# Mutating a minibinder against a ketopantoate reductase C-terminal domain-containing protein

The target was a ketopantoate reductase C-terminal domain-containing protein from Pseudomonadota.

Target sequence: MNSARCPFEKVILGAYAGCGKAQRSFIAERMEVDCTSDIALNNCLMLIKLVRENARFALKVTDTTERLPFGKEMKIMAGGLAGLKSVIRRQMEKQPGQADIRDIHDLVQEAQATFGSLTVLPYPEIMKSVAAFRLRKRGRAS

Starting binder: NHKALYSLLEKEYIKYTKRKVKRLRRRAKRRLKAVRKRMKGSSKEALEDAEEAIEDEANEAIFEANRRLMGFRAFVALKKAQ

Co-folded model of the target and the binder:
């Protein structure tokens, strides 16, 4: 069992999404989220890397050697997932909805099934959601 | 009894966290007002960057405070089950 940290943990802890592969733990007096599936973890790591790379100009990220500011990290993570859900629904000609992302692993698998791979996603459309994402004043209880 | 004790500790920690979040938001609002006055003659880009930094620091601190509360509530739940 690996205990690798979920790259979307802040999205899960902030109640912007959930994941069936997430395992909560508290280490060093704070809540953390680990991933229970190597396959899901590797796919999520690839996705966040690709979203981050495509977001450089949209978010004015010029410092590639340091940790990104919290707000930009949340735009990449939660805004990226929201954008992904949006492009999947558009491609499937489903009714546009604002339904919560209940399972990140399922969403990523659906993206792979819909588009063939994570590298060919319509990132320009996804970036619209990345740029538009805003933190809520109150976290949504889940 | 110990279940009542841990429930009381949890209530106090929730109250402490809510107060800390409120102080962080109030401080951020004051800092935003001050930077807008101080940087009136600055470029729009420089002002926006300074505002973003203030908001970002506050949002990260609020997130971390809530994250610690989540951990404490998990700890309380464990102790109340023992």
């Amino acid at each position: 069992m690996n205990s690798a940290r979920c790259p979307f943990e802040k999205v899960i802890l902030g109640a912007y999404a959930g994941c069936g592969k997430a395992q909560r733990s508290f280490i060093a007096e704070r809540m953390e989220v680990d991933c229970t599936s190597d396959i899901a973890l590797n796919n999520c790591l690839m996705l966040i890397k690709l979203v981050r790379e495509n977001a450089r100009f949209a978010l004015k990220v010029t410092d590639t050697t340091e940790r990104l500011p919290f707000g930009k990290e949340m735009k990449i993570m939660a805004g990226g997932l929201a954008g992904l859900k949006s492009v999947i629904r558009r491609q499937m000609e489903k009714q546009p909805g604002q339904a919560d992302i209940r399972d990140i692993h399922d969403l990523v698998q659906e993206a792979q099934a819909t588009f063939g791979s994570l590298t060919v996603l319509p990132y320009p459309e996804i970036m619209k959601s990345v740029a538009a994402f805003r933190l809520r004043k109150r976290g949504r209880a889940s | 009894n110990h279940k009542a004790l841990y429930s009381l500790l949890e209530k106090e920690y929730i109250k402490y966290t809510k107060r800390k979040v409120k102080r962080l938001r109030r401080r951020a609002k004051r800092r935003l007002k001050a930077v807008r006055k101080r940087m009136k003659g600055s470029s729009k880009e420089a002002l926006e960057d300074a505002e973003e930094a203030i908001e970002d620091e506050a949002n990260e601190a609020i997130f971390e405070a809530n994250r610690r509360l989540m951990g404490f509530r998990a700890f309380v739940a464990l102790k109340k089950a023992q």

However plausible they seem, all structures and binding effects described here were computed, not measured.

## Trial 1: K3→R + K11→R

Both lysines lay in the binder's first helix, without lasting contact with the target. The mutations appeared to have no effect on predicted binding and were not kept. The arginines preserved the charge and likewise stayed clear. Binder R68 lost its salt bridge to target E29, suggesting that this pairing mattered little.

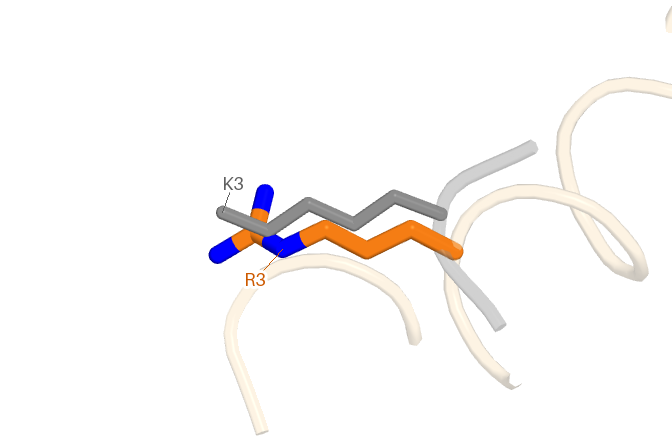
K3→R, with no target residue near enough to draw; close-ups show old side chains in gray, new ones in orange and target residues in blue. In every panel, a dashed line is a polar contact in that particular model; the discussion ignores those that don't recur across predictions.

## Trial 2: E52→D + E60→D + G71→H

In the binder's second helix, E52 grazed target K72, E60 paired with target R67 and leaned on F70, and G71 skimmed target F26, R30 and M31. Predicted affinity fell sharply. D52 lost touch, D60 kept the glutamate's partners, and H71 pressed against target F26, E29 and R30, hydrogen-bonding to the backbone of F26 and A28. Despite these gains, histidine may have crowded a space suited to glycine.

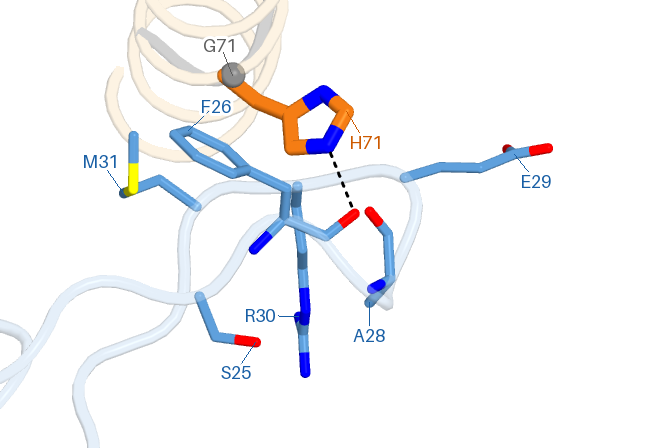
G71→H beside target F26, A28, E29, R30 and M31.

## Trial 3: D56→V + F63→Y + A74→W

Binder D56 rested on target P69 and F70 and hydrogen-bonded to the backbone of F70 and G71. Binder F63 lay against target K10, L13 and F70, and A74 against F26. With these mutations introduced, binding was predicted to weaken greatly. The binder could not be placed reliably, so the new contacts were unknown. Valine's inability to form side-chain hydrogen bonds and tryptophan's bulk were plausible causes.

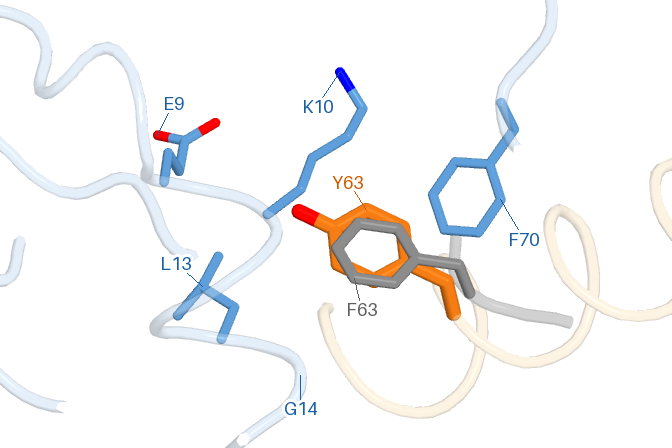
F63→Y among target K10, L13 and F70.

## Trial 4: D49→E + R67→F

Binder D49 had no regular partner. Binder R67 formed a salt bridge with target E9, lay against L13 and R30, and hydrogen-bonded to the M31 backbone, though close to the positive R5 and R30. Modelled binding moved far below that of the working design. E49 stayed unengaged, F67 made only nonpolar contact with target L13 and M31, and binder F63 traded L13 for G14. The ring probably could not replace arginine's polar bonds.

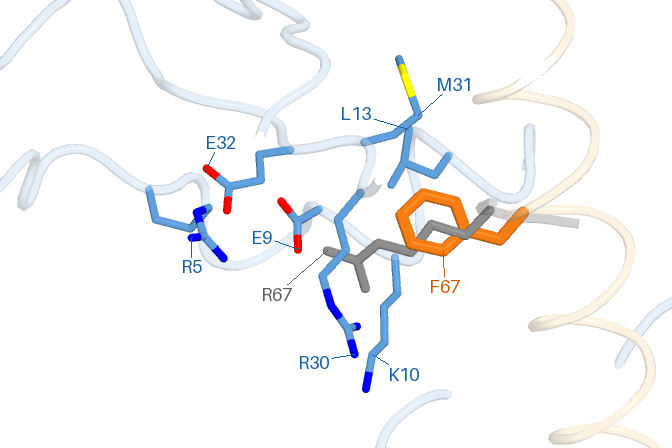
R67→F with target R5, E9, L13, R30 and M31.

## Trial 5: E52→Q + F63→Y + A74→V

Binder E52 brushed target K72, F63 sat among K10, L13 and F70, and A74 touched F26. The mutations appeared to impair predicted binding. Q52 made no contact, V74 reached target M31 as well as F26, and Y63 lost L13. Tyrosine's hydroxyl may have suited this largely nonpolar patch poorly, consistent with trial 3.

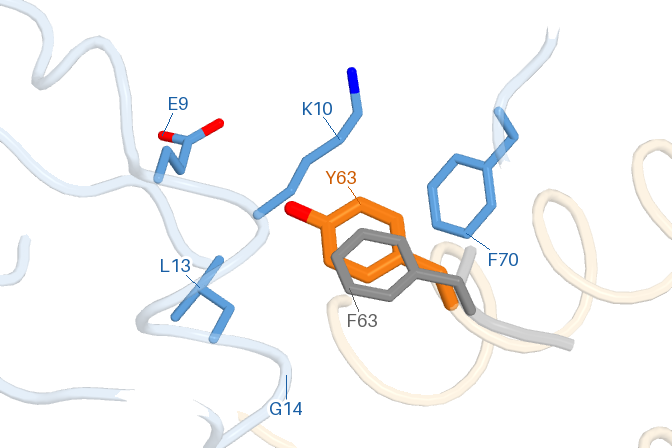
F63→Y next to target K10, L13, G14 and F70.

## Trial 6: E64→M + M70→F

Binder E64 formed a salt bridge with target R30, and M70 nestled against L13 and M31. Predicted affinity dropped steeply. M64 found no partner, F70 of the binder kept only target M31, and binder R25 came near the like-charged target R140. A rigid ring probably fitted less well than flexible methionine, although the lost salt bridge may have contributed.

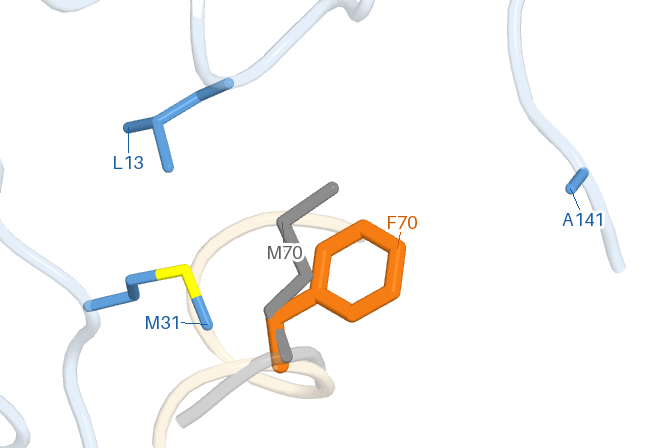
M70→F near target L13 and M31.

## Trial 7: E60→R + M70→H + F75→Q

Binder E60 engaged target R67 and F70, M70 covered L13 and M31, and F75 touched F26. Once the mutations were introduced, binding was expected to be much weaker. R60 retained target F70 and hydrogen-bonded to the L68 backbone, but faced the positive target R67. H70 only skimmed its partners, while Q75 still met F26. Charge repulsion and poorer nonpolar packing were likely costs.

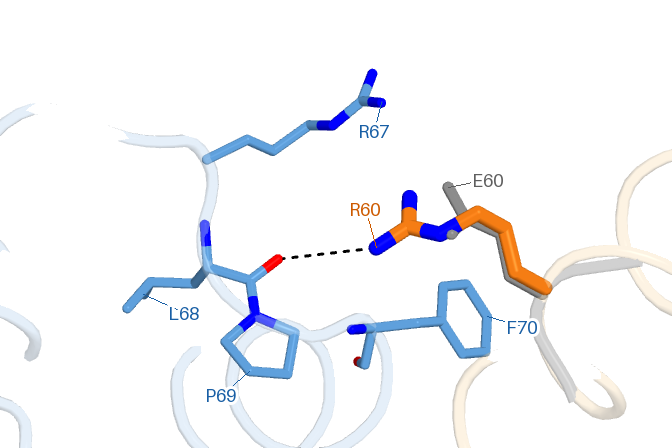
E60→R beside target R67, L68 and F70.

## Trial 8: R25→E + A53→E + L78→A

Binder R25 and L78 lightly touched target K137 and F26, respectively, and A53 had no partner. Modelled binding moved neither up nor down, and the mutations were dropped. None of the new residues held on to the target, suggesting that these positions were peripheral.

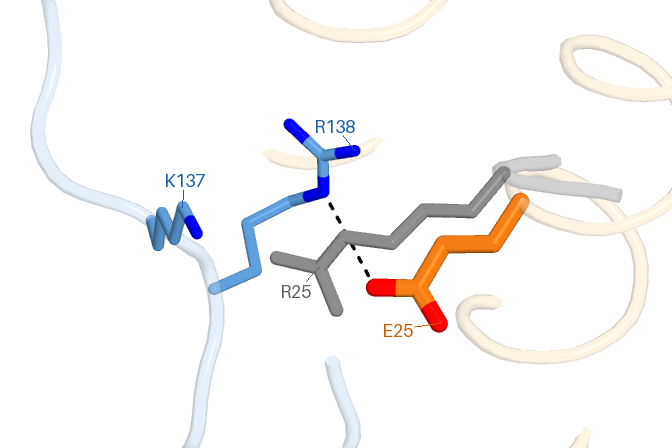
R25→E near target K137 and R138.

## Trial 9: A53→K + E60→D

Binder A53 stood free of the target, while E60 met target R67 and F70. The pair appeared to impair predicted binding. K53 remained free, D60 kept both partners, and binder R68 lost target E29, as it had harmlessly in trial 1. The contacts did not explain the decline, though aspartate generally stabilizes helices less well than glutamate.

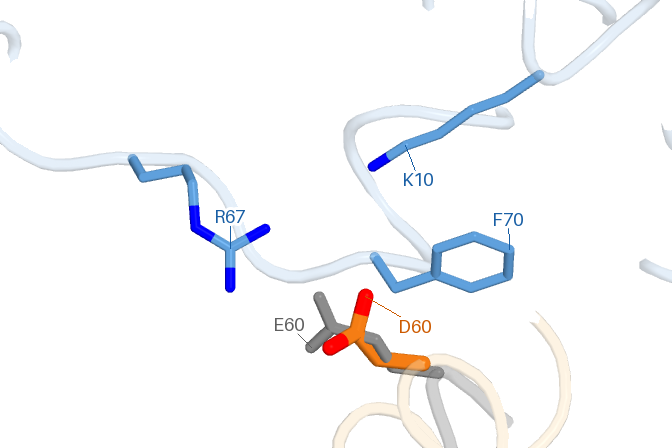
E60→D with target K10, R67 and F70.

## Trial 10: D56→S + N59→D

Binder D56 rested on target P69 and F70 and bonded to the F70 and G71 backbone, while N59 touched F70 and L135. Predicted affinity went up, and this variant became the working design. S56 kept the hydrogen bonds without the packing, and D59 kept asparagine's partners. Serine may have capped the start of the target helix with less crowding, but neither mutation was tested alone.

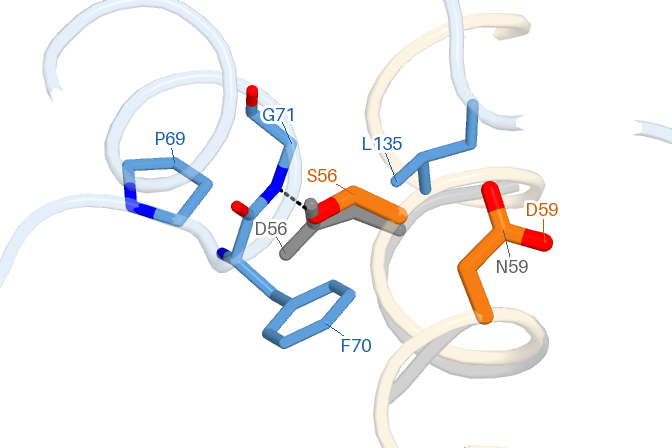
D56→S and N59→D against target P69, F70, G71 and L135.

## Trial 11: S56→H + E60→L + A74→I

Binder S56 bonded to the backbone of target F70 and G71, E60 now touched only F70, and A74 met F26. With these mutations in place, binding was predicted to weaken severely. No dependable binding arrangement emerged. As in trial 3, larger residues at 56 and 74 may have kept the helix from seating.

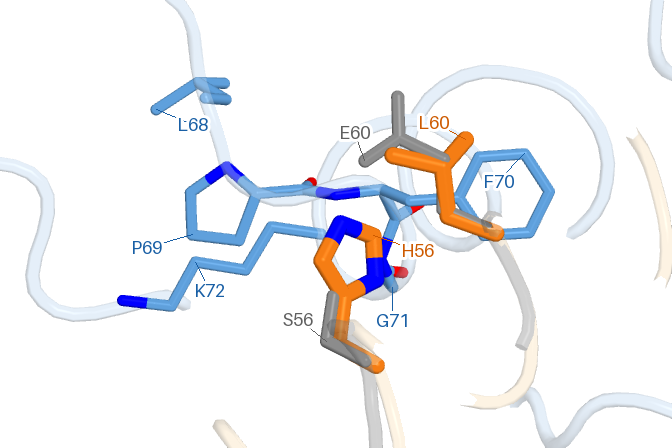
S56→H and E60→L, laid onto the earlier design's pose, near target P69, F70, G71 and K72.

## Trial 12: E60→K + R67→L + L78→Y

Binder E60 leaned on target F70, R67 engaged E9, L13, R30 and M31, and L78 grazed F26. Relative to the working design, modelled binding moved far downward. K60 kept target F70, Y78 lost contact, and L67 retained only packing with L13 and M31. Binder F63 again exchanged L13 for G14. The resemblance to trial 4 pointed to the loss of arginine's polar bonds.

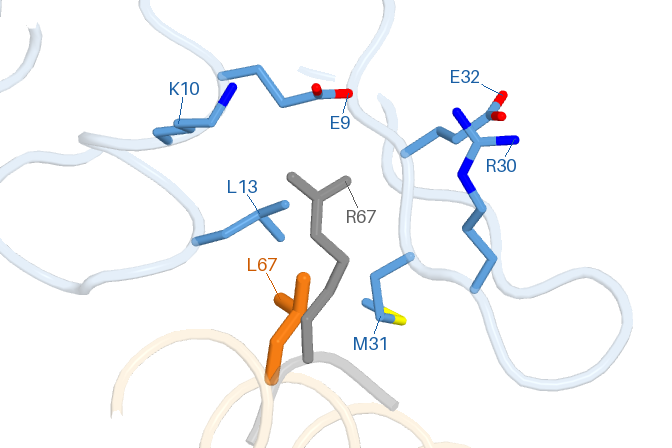
R67→L among target E9, L13, R30 and M31.

## Trial 13: E64→Y + R68→Q

In the working design, binder E64 and R68 only brushed target R30 and E29, respectively. The mutations appeared to leave predicted binding about the same and were not adopted. Y64 grazed target K10, and Q68 made no lasting contact. Both charges seemed dispensable here, making M70→F the likelier culprit in trial 6.

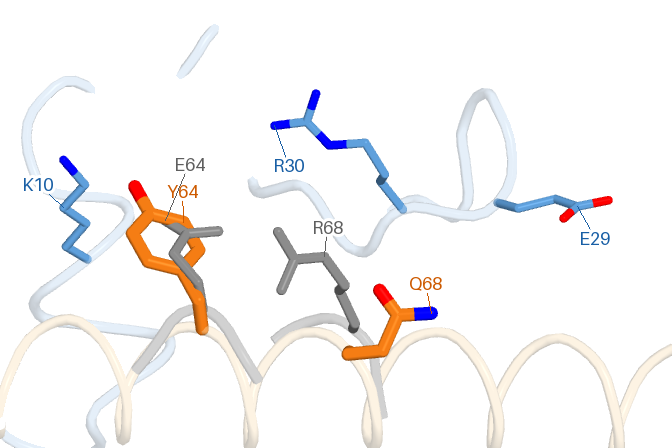
E64→Y and R68→Q near target K10, E29 and R30.

## Trial 14: S56→T + R67→K + F72→V

Binder S56 bonded to the target's F70 and G71 backbone, R67 linked E9 to the M31 backbone, and F72 skimmed E29. Predicted affinity declined greatly, and the binder shifted. T56 touched target G71 without the hydrogen bonds, K67 kept only L13, V72 lost contact, and binder D59 left target F70. Both polar anchors apparently depended on shape: lysine lacks arginine's broad hydrogen-bonding head, and threonine adds a branching methyl.

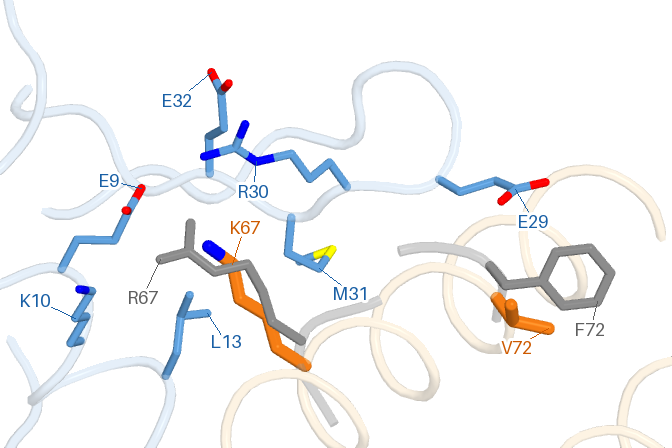
R67→K and F72→V with target E9, L13, E29, R30 and M31.

## Trial 15: Y13→K + F75→M + L78→E

Binder Y13, in the first helix, had no target partner, while F75 and L78 now only grazed target F26. With these mutations introduced, binding was predicted to improve, giving a new working design. M75 settled against F26, E78 still brushed it, and K13 stayed clear. Binder R67 regained a backbone-to-backbone hydrogen bond with target M31. Methionine's flexibility may have improved the fit, though its contribution was not isolated.

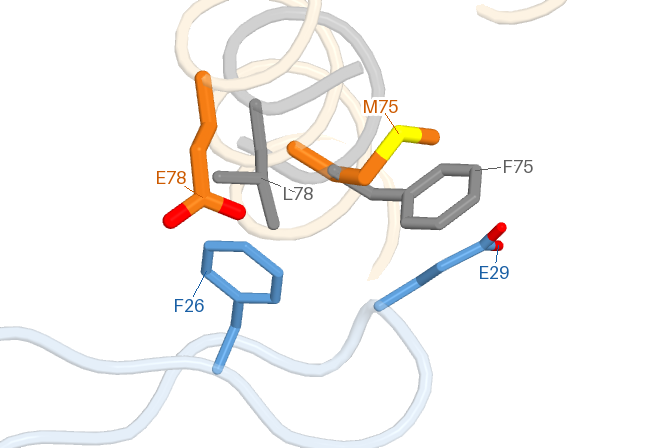
F75→M and L78→E beside target F26 and E29.

## Trial 16: L5→F + A53→L

Neither binder residue made lasting contact with the target. Modelled binding stayed level with the working design, and the mutations were not kept. The larger side chains also found no partner, which probably explained their lack of effect. Binder E45 lost a salt bridge to target K60 without evident cost.

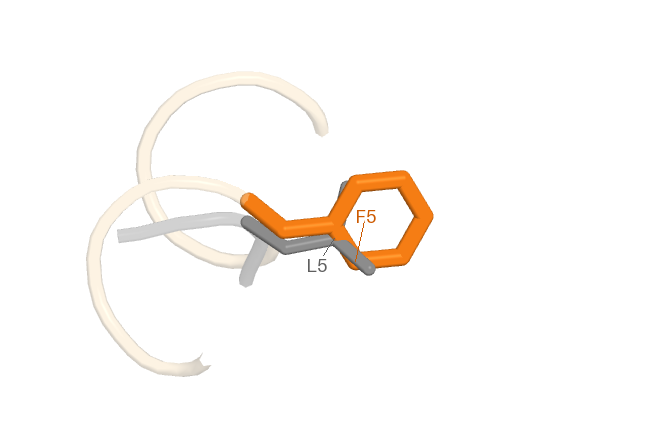
L5→F, with no target residue close enough to show.

## The final design

The best design came from trial 15 and carried Y13→K + D56→S + N59→D + F75→M + L78→E. Its interface was modelled with confidence, and it was predicted to bind better than the starting design.

Final binder: NHKALYSLLEKEKIKYTKRKVKRLRRRAKRRLKAVRKRMKGSSKEALEDAEEAIESEADEAIFEANRRLMGFRAMVAEKKAQ

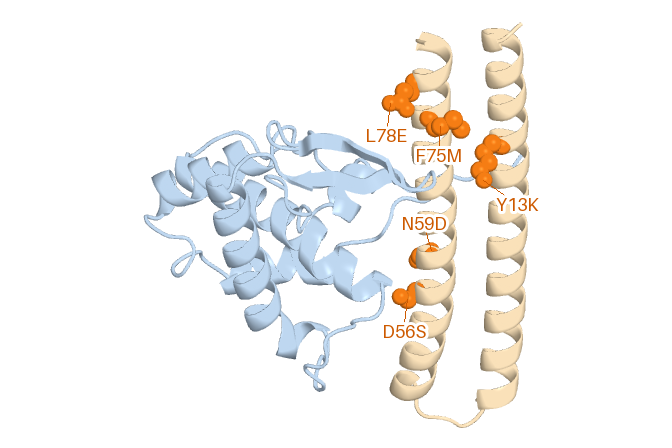
The final complex, with the target in pale blue, the binder in pale orange and side chains that differ from the start as orange spheres.

## What the target wants from a binder

The binder's second helix carried the interface. Because mutations always came in groups, preferences at single positions remain inferences.

The predictions favored two polar anchors. One was a small hydrogen-bonding residue at binder position 56, serine in the best design, facing the backbone of target F70 and G71. The other was arginine at 67, reaching target E9 and the M31 backbone. Variants with valine, histidine or threonine at 56, or phenylalanine, leucine or lysine at 67, all fared far worse.

Around these anchors, the predictions favored close packing: binder D59 and E60 on target F70, F63 among K10, L13 and F70, M70 against L13 and M31, and A74 and M75 against F26. They argued against tyrosine at 63, rings at 70, added bulk at 71 or 74, and replacing glutamate at 60, especially with a positive residue near target R67. Salt bridges from binder positions 45, 64 and 68 appeared optional.